The target is YhcF, a GntR-family DNA-binding transcriptional regulator from Bacillota, possibly just one domain of it: MIFNDNLPIYIQIMNLIKKRIVIGELKEGDKLPSVRELSTELKVNPNTIQRSYQELEREELVFTQRGMGTFVVENKEIIKDLKKNMASNIVKSFITDMKSLGFNPLEIIELINDSVKEVK

The starting binder is a nanobody, numbered sequentially along its chain: QVQLVESGGGLVQAGGSLRLSCAASGSIPSINRMGWYRQAPGKQRELVAAINSRGSTFYADSVKGRFTISRDNAKNTVYLQMNSLKPGDTAVYYCNLIQFSDDGRYEYWGQGTQVTVSS

Co-folded model of the target and the binder:
Amino acid sequence: MIFNDNLPIYIQIMNLIKKRIVIGELKEGDKLPSVRELSTELKVNPNTIQRSYQELEREELVFTQRGMGTFVVENKEIIKDLKKNMASNIVKSFITDMKSLGFNPLEIIELINDSVKEVK
Amino acid sequence: QVQLVESGGGLVQAGGSLRLSCAASGSIPSINRMGWYRQAPGKQRELVAAINSRGSTFYADSVKGRFTISRDNAKNTVYLQMNSLKPGDTAVYYCNLIQFSDDGRYEYWGQGTQVTVSS
């Protein structure tokens, strides 16, 4: 994984875990990699991984139980809302960028319709 | 500062039911996790069930299907419905609240309530 300089590393790790949950690599009730395992995988300080996991629990996406690890919550509505929120953020960023290029809303919608038809 | 008061413990026959309650008072943040732990004599305290502010639950394998945790956020109260009780469920049951802040987690514990299941 290559980290972006524009965001704190712990936020990028949070986004990685959220993506793994949304795409189903981490299912409801699944155990997350240990802090040590993920630190090794990503070549990131364990304290940064621990911060990412604490913030994920503060967002109520995971449960941490001492001595057992950190687990994805068993709540389909929370996972559905996470997916919707991540998609919404992508759309907002896309719309902002398109407007900065001079596209109006109708032009943006038209481009999306054409592009979606080409992808299958 | 959070105070936790458990109630509902007692003596019950095997196969019976009990409902534990724990009321939280004081400065309680909206994002928190409440739960129940138990400790039998000579054993380590173990997690029984937990529930976060959004209603997501976690259960120990030994109680799945028999125990149900729920909460009333308006009353800051967590409940543990214990069905099909077994003598092995005999323990002191402790209420727990975890709150989150920028500089760590803060844990609060109740004084415990005894549950005794007779055969």
């Amino acid at each position: 994984m290559i980290f972006n300089d524009n965001l704190p590393i712990y936020i990028q790790i949070m986004n990685l875990i959220k993506k793994r949950i949304v795409i189903g690599e981490l299912k409801e009730g699944d155990k997350l990699p240990s802090v040590r395992e993920l630190s090794t995988e990503l070549k990131v300080n364990p304290n940064t991984i621990q911060r990412s996991y604490q913030e994920l629990e503060r967002e109520e996406l995971v449960f941490t139980q001492r001595g057992m690890g950190t687990f994805v919550v068993e709540n389909k509505e929370i996972i559905k809302d996470l997916k919707k929120n991540m998609a919404s953020n992508i759309v907002k960023s896309f719309i902002t960028d398109m407007k900065s290029l001079g596209f109006n809303p109708l032009e943006i919608i038209e481009l999306i319709n054409d592009s979606v038809k080409e992808v299958k | 500062q959070v105070q936790l008061v458990e109630s509902g413990g007692g003596l019950v026959q095997a196969g019976g039911s009990l409902r534990l309650s724990c009321a939280a008072s004081g400065s309680i943040p909206s994002i928190n996790r409440m739960g129940w732990y138990r400790q039998a004599p000579g054993k380590q305290r173990e997690l029984v069930a937990a529930i976060n502010s959004r209603g997501s639950t976690f259960y120990a394998d030994s109680v799945k299907g028999r125990f149900t945790i729920s909460r009333d956020n308006a009353k800051n109260t967590v409940y543990l419905q214990m069905n099909s009780l077994k003598p092995g469920d005999t323990a002191v049951y402790y209420c727990n609240l975890i709150q989150f802040s920028d500089d760590g987690r803060y844990e609060y514990w109740g004084q415990g309530t005894q549950v005794t299941v007779s055969s």

The site runs from a target helix carrying E57 and R58, through the loop residue E60, onto strands carrying F63, Q65 and F71, and out to V73, E74, N75 and I78. The binder's CDR2 lies over F63 and reaches toward I78, while CDR1 and CDR3 meet the charged helix. All structures and outcomes here come from computation, with no affinity measured. Each candidate is built on the current lead, initially the starting design, and compared with it.

The first candidate is R33H in CDR1. The arginine forms a salt bridge with the target's E57, packs against F63, and hydrogen-bonds to Q65 and the T64 backbone. In the R33H variant, predicted recognition of the target is far poorer, and no reliable pose emerges. This starting interface may depend on the arginine's network of bonds, so the arginine stays.

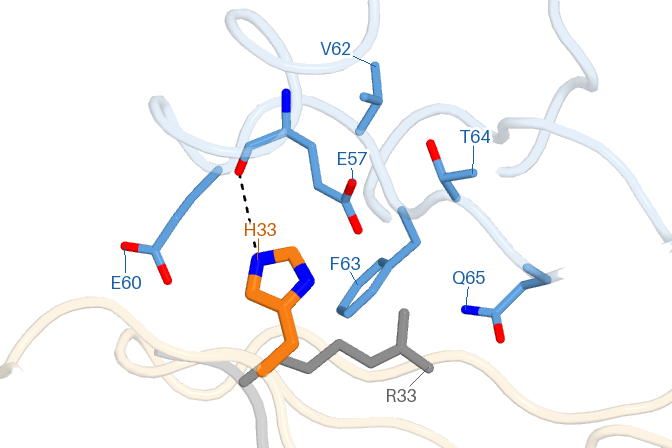
R33H near target E57, F63, T64 and Q65, with the old side chain gray, the new one orange and target residues blue. These views use one predicted model apiece and draw its polar contacts as dashes; only those that persist from model to model count as bonds in the text.

Next comes R54W in CDR2, where the arginine rests against the target's E60 and I78 and pairs with D81. Here the takeaway is that modelled binding deteriorates sharply, leaving no trustworthy pose. A broad, rigid ring may fit poorly where a slender chain lay.

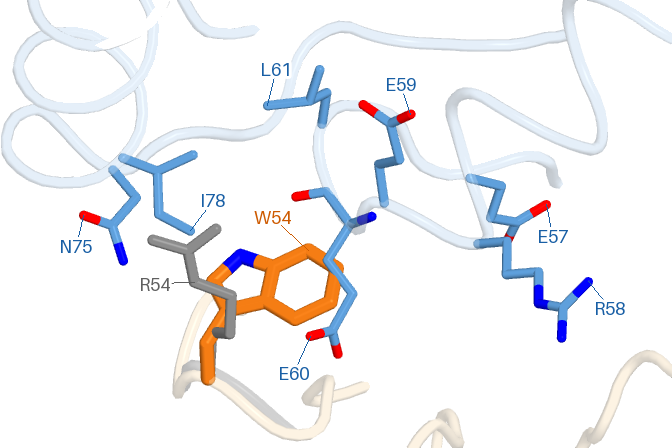
R54W overlaid on the lead's pose, near target E59, E60 and I78.

S53H, S56Y and T57I arrive together. Binder S53 bonds to the target's E60 through its backbone, S56 contacts V73 and bonds to N75, and T57 grazes F63. Predicted affinity following these mutations is much lower, with no convincing complex. Crowding of CDR2 is plausible, but no single mutation can be blamed.

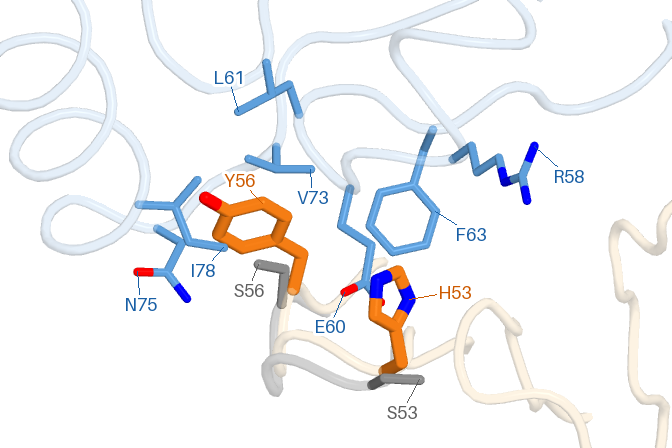
S56Y and S53H overlaid on the lead's pose, near target E60, V73 and N75.

The next candidate combines N32L, N52T and S53T. All these positions meet the target's E60: N32 faintly, N52 by packing that extends to F63, and S53 through its backbone. Predicted recognition is about the same. L32 now packs on E57 and E60, T52 hydrogen-bonds to E60, and T53 only brushes it. Binder R54 gains bonds to E59 and E60, but I31 loses E60, Y37 loses its Q65 bond, and F58 leaves F71. Gains and losses seem to cancel, and the lead is unchanged.

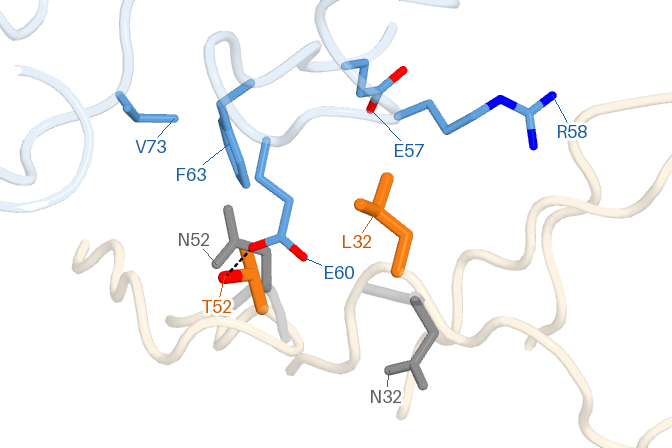
N52T and N32L near target E57, E60 and F63.

R54F returns to the arginine that touches the target's E60, I78 and D81. Modelled binding deteriorates badly, and the complex cannot be placed with confidence. Phenylalanine thus echoes tryptophan, suggesting that aromatic rings suit this spot poorly.

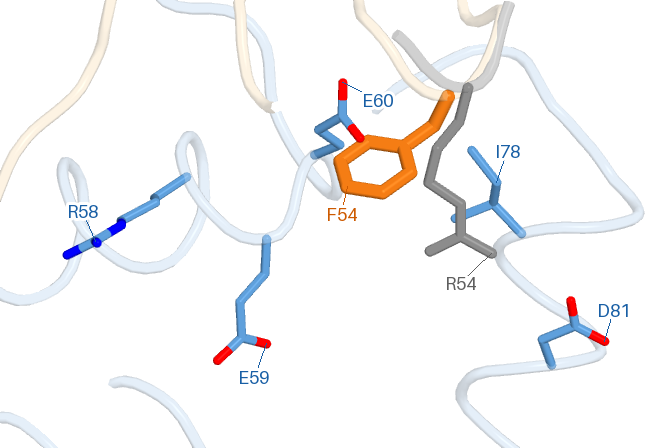
R54F overlaid on the lead's pose, near target E60, I78 and D81.

Now consider S56V, F58M and R105K. Binder S56 meets the target's V73 and N75, F58 lies against F63 and F71, and R105 in CDR3 pairs with E57. Computed affinity turns out far lower, without a dependable pose. Methionine stays hydrophobic and lysine stays positive, yet such similarity is no guarantee. The branched valine may crowd position 56, though the effects cannot be separated.

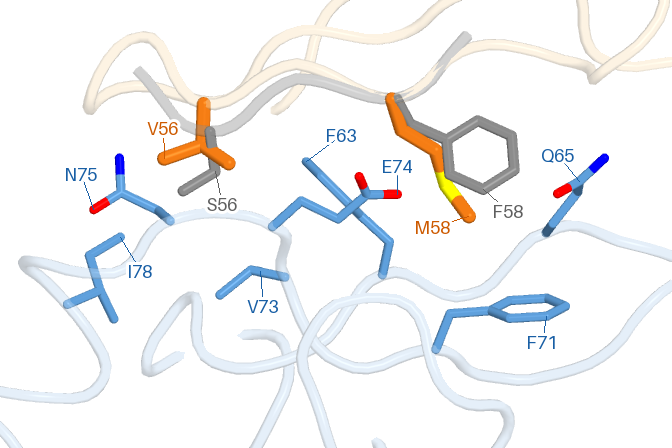
S56V and F58M near target F63, F71, V73 and N75.

R105Y alone changes the CDR3 partner in a salt bridge with the target's E57. In this variant, predicted recognition is much poorer and no clear pose is found. Tyrosine cannot supply the positive charge, which probably helps hold the binder in this orientation.

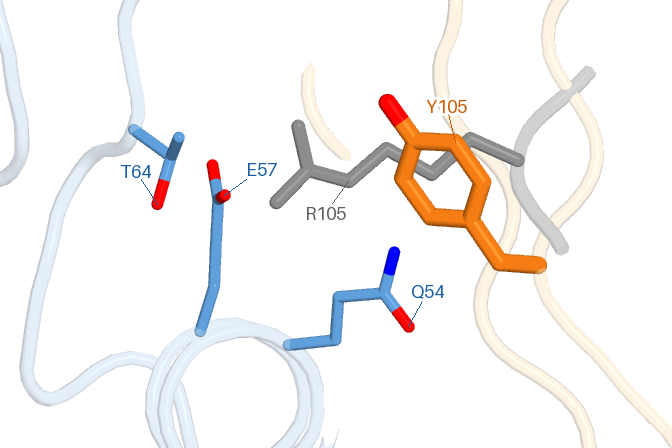
R105Y near target Q54, E57 and T64.

F58N, F100Y and R105N follow. Binder F58 covers the target's F63 and F71, F100 packs against E57 and R58, and R105 pairs with E57. Modelled binding holds roughly steady, but in a different pose. N58 has no lasting contact, Y100 grazes the target's D5, and N105 makes backbone-to-backbone bonds with K43 and N45. The tie therefore does not show that the original contacts are dispensable, and the mutations are not kept.

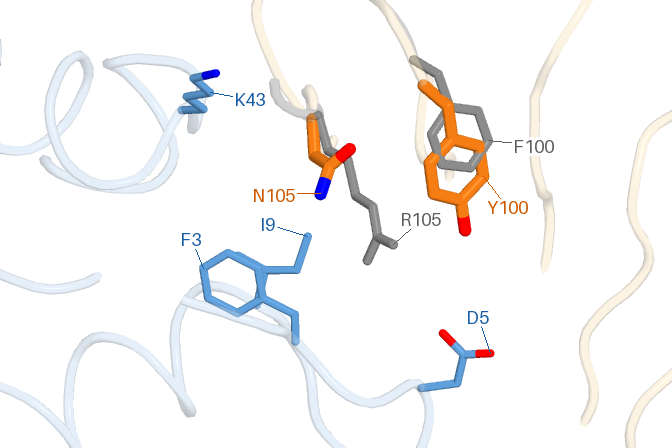
R105N and F100Y near target D5 and K43, with the old binder overlaid on the new pose.

The next set is G55S, T57M and E107Y. Binder G55 and T57 lightly touch the target's N75 and F63, respectively, while E107 forms a salt bridge with R66. Expected affinity is far lower, and no pose is credible. Losing the charge pair could contribute, but so could either CDR2 mutation.

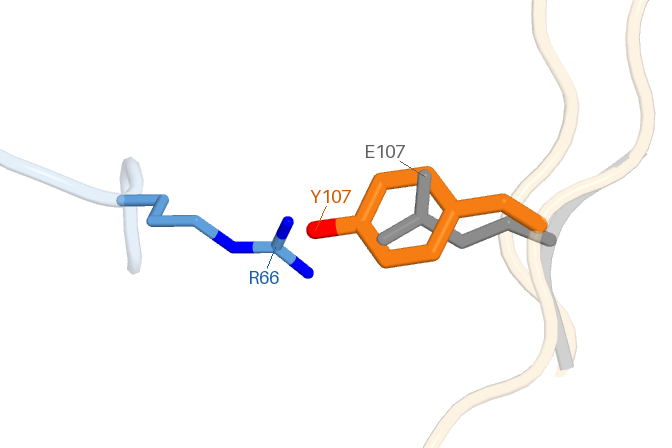
E107Y overlaid on the lead's pose, near target R66.

A50V, R54K and S56G all fall in CDR2. A50 packs against the target's F63, R54 meets E60, I78 and D81, and S56 meets V73 and N75. Predicted recognition is far better, and this becomes the current lead. V50 still contacts F63. K54 keeps E60 and I78 but trades the D81 salt bridge for a bond to the E59 backbone, and G56 skims V73, E74, N75 and I78. Binder N52 and S53 gain bonds to E60, and L47 reaches M68. Removing the side chain at 56 may let the loop settle closer, although the credit belongs to the set.

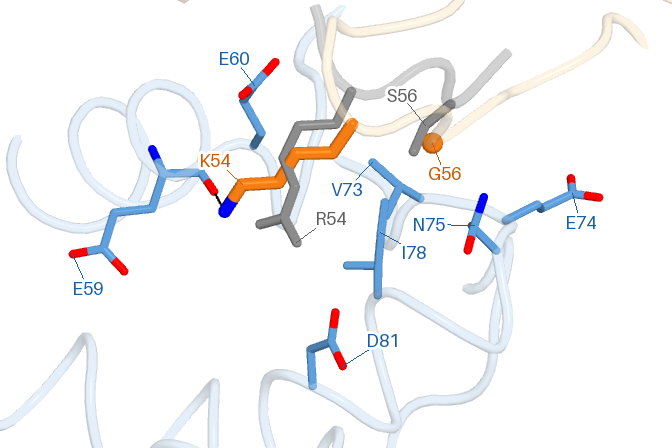
R54K and S56G near target E59, E60, N75, I78 and D81.

G56Y alters that glycine, with its light touch on the target's V73, E74, N75 and I78. The takeaway is a steep fall in modelled binding, with no reliable pose. A glycine that makes little contact may simply be sitting where a large side chain has no room.

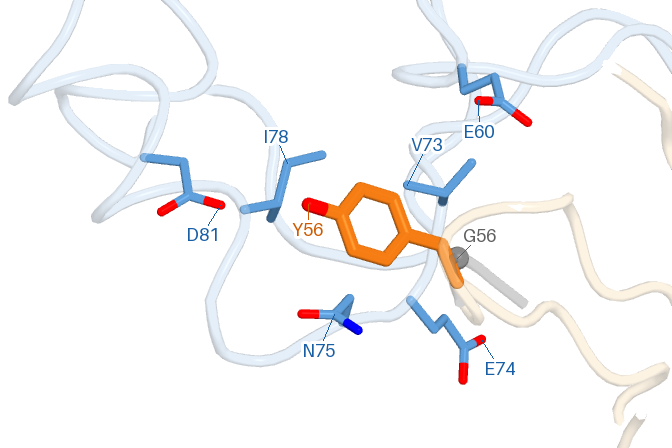
G56Y near target V73, E74, N75 and I78.

Then come N52Q, G55S and F58P. In the current lead, N52 packs on the target's E60 and bonds to its backbone, G55's backbone bonds to N75, and F58 contacts F63, M68 and F71. Predicted affinity turns out much lower, and no pose is convincing. Proline could distort the backbone and glutamine could overshoot E60, but neither is tested alone.

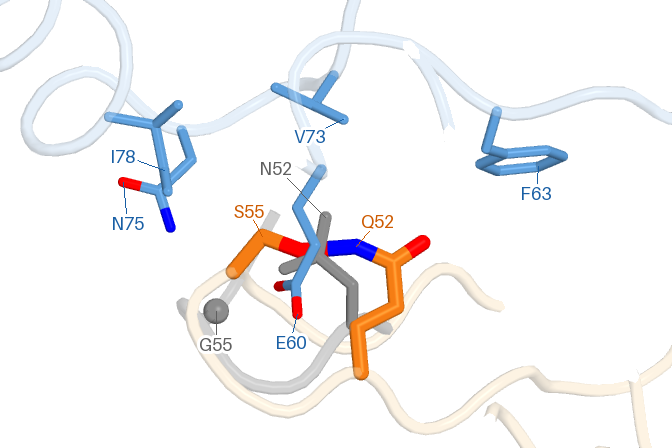
G55S and N52Q near target E60, F63 and N75.

Another candidate carries N32S, G56F and F58Y. Binder N32 brushes the target's E60, G56 skims the region from V73 to I78, and F58 lies on F63, M68 and F71. Computed recognition is far poorer, with no settled complex. Given the G56Y result, the ring at 56 is the likeliest cause.

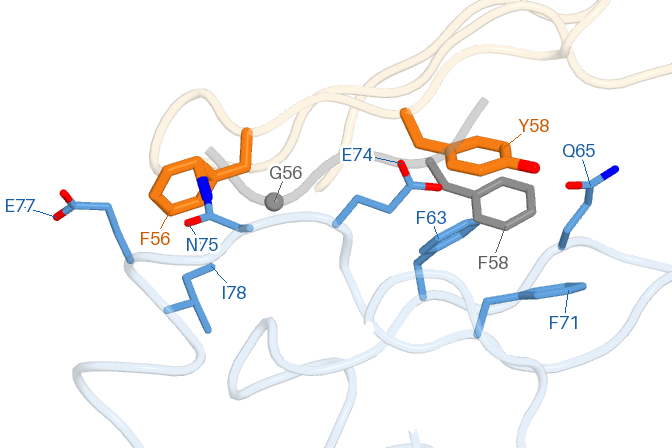
F58Y and G56F near target F63, F71, N75 and I78.

R33H is now combined with V50H and N52R. Binder R33 engages the target's E57, F63 and the T64 backbone, V50 packs against F63, and N52 holds E60. Modelled binding deteriorates greatly, leaving no dependable pose. The larger residues at 50 and 52 may crowd F63 and E60, and the part played by H33 is unknown.

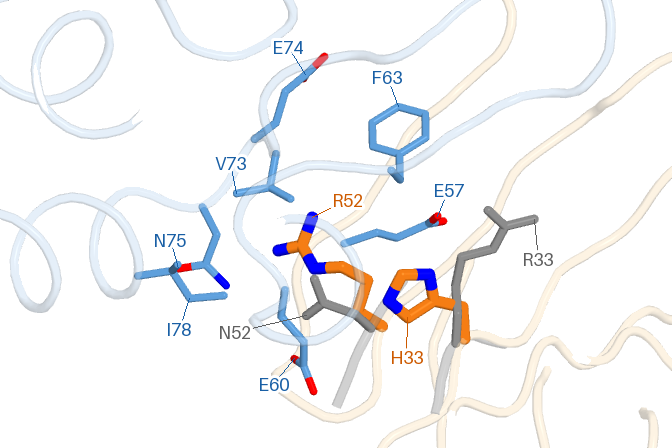
N52R and R33H near target E57, E60 and F63.

V50S, N52A and T57E change the valine against the target's F63, the asparagine bonded to E60, and a threonine that now bonds to the E74 backbone. Predicted affinity is far lower, again without a trustworthy pose. The set plausibly sacrifices packing and a hydrogen bond while placing a negative charge beside E74.

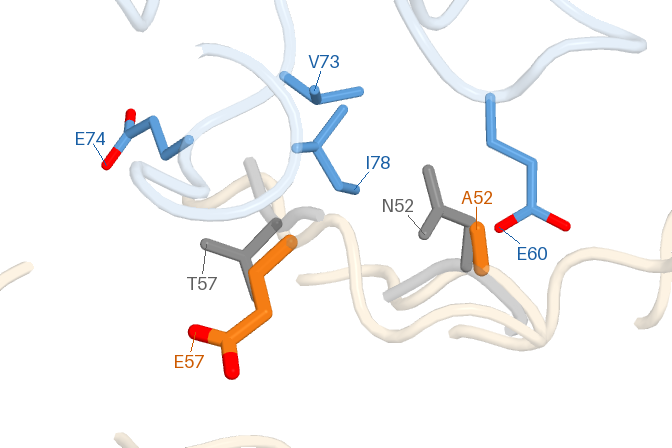
T57E and N52A near target E60, V73 and E74.

Next are K54I, G55R and F58W. Binder K54 meets the target's E59, E60 and I78, G55 bonds to N75, and F58 covers F63, M68 and F71. Predicted recognition is essentially intact. I54 loses the E59 bond but keeps the packing, R55 preserves the backbone bond, and W58 touches the same residues as before. In this combination, position 54 apparently needs no charge, and 55 and 58 can take bulk. With no clear gain, the lead stays.

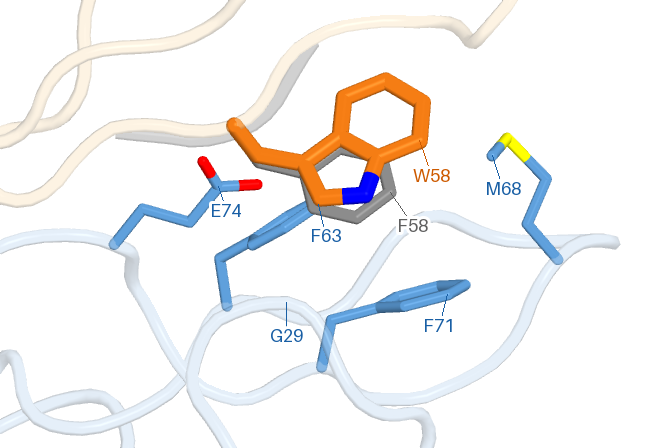
F58W near target F63, M68 and F71.

T57H alone changes the residue bonded to the backbone of the target's E74. Here modelled binding improves, making this the current lead. H57 retains the backbone bonds and also packs against E74. The ring probably adds contact surface without disturbing the pairing of the two chains.

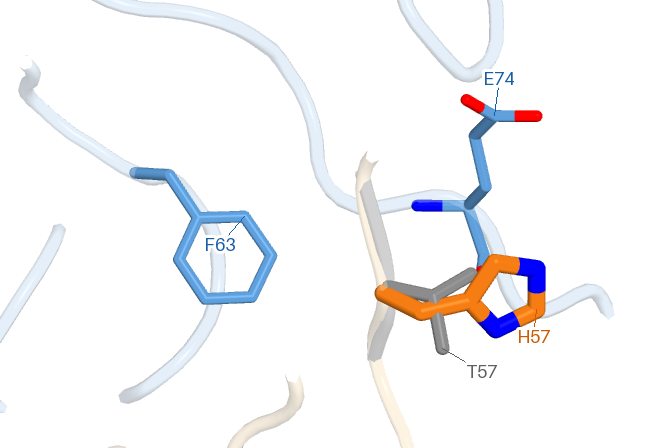
T57H near target F63 and E74.

R33H, F58L and I98V are tried on that lead. Binder R33 engages the target's E57, F63 and T64, F58 covers F63, M68 and F71, and I98 has no lasting target contact. Predicted affinity turns out higher, and the set is kept. H33 hydrogen-bonds to E57 and packs on E57 and F63, L58 keeps F63 and F71, and V98 stays out of contact. Binder K64 gains a salt bridge with E74 and F100 packs on R58, while Y37 and L47 lose packing on Q65 and M68, respectively. No mutation earns the credit alone. The contacts do not fully explain why H33 is now acceptable, but the remodelled CDR2 may make the arginine less necessary.

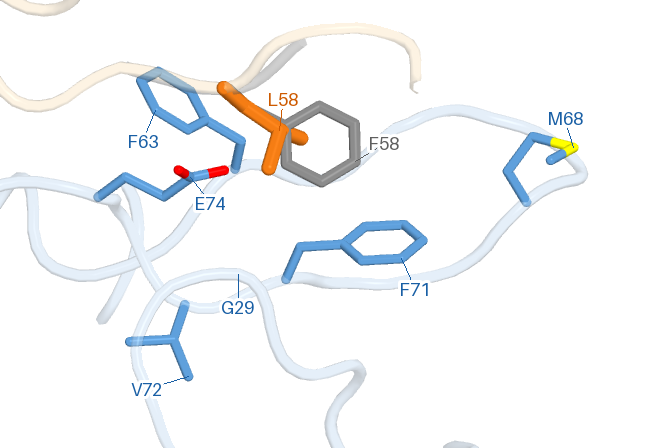
F58L near target F63, M68 and F71.

This candidate is the best overall, with a confidently modelled interface and far better predicted binding than the start. It carries R33H, A50V, R54K, S56G, T57H, F58L and I98V: QVQLVESGGGLVQAGGSLRLSCAASGSIPSINHMGWYRQAPGKQRELVAVINSKGGHLYADSVKGRFTISRDNAKNTVYLQMNSLKPGDTAVYYCNLVQFSDDGRYEYWGQGTQVTVSS

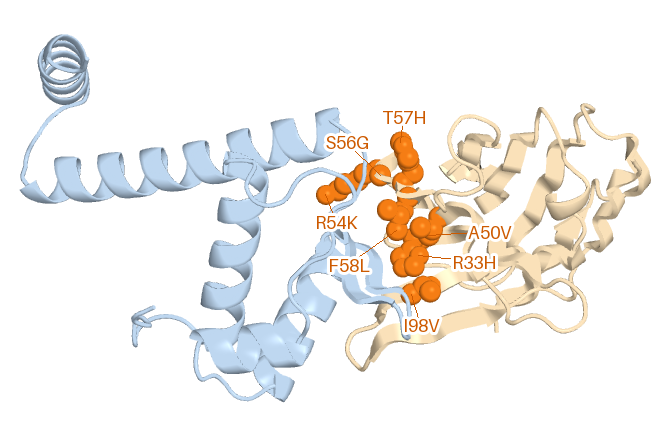
The final complex, with the target pale blue, the binder pale orange and side chains that differ from the start as orange spheres.

For this target, the predictions favor a close-fitting CDR2 over a hydrophobic centre. Binder position 50 does well with a compact nonpolar side chain against the target's F63, and 58 with a hydrophobic one, aliphatic or aromatic, across F63 and F71. Small polar residues at 52 and 53 bond to E60, while lysine or isoleucine at 54 lies against E60 and I78. Glycine is favored at 56, between the backbone bond from 55 to N75 and a histidine at 57 that pairs with and packs on E74.

Around this centre, the predictions favor arginine at binder position 105 for the target's E57, and phenylalanine at 100 against E57 and R58. Position 33 should reach both E57 and F63, with arginine in the starting context or histidine in the final one. The framework contributes through Y37 and L47 at Q65, and through K64 at E74. The clearest things to avoid are aromatic rings at 54 and 56 and tyrosine at 105. Larger residues at 52 and an acid at 57 are also suspect, though they appear only alongside other mutations.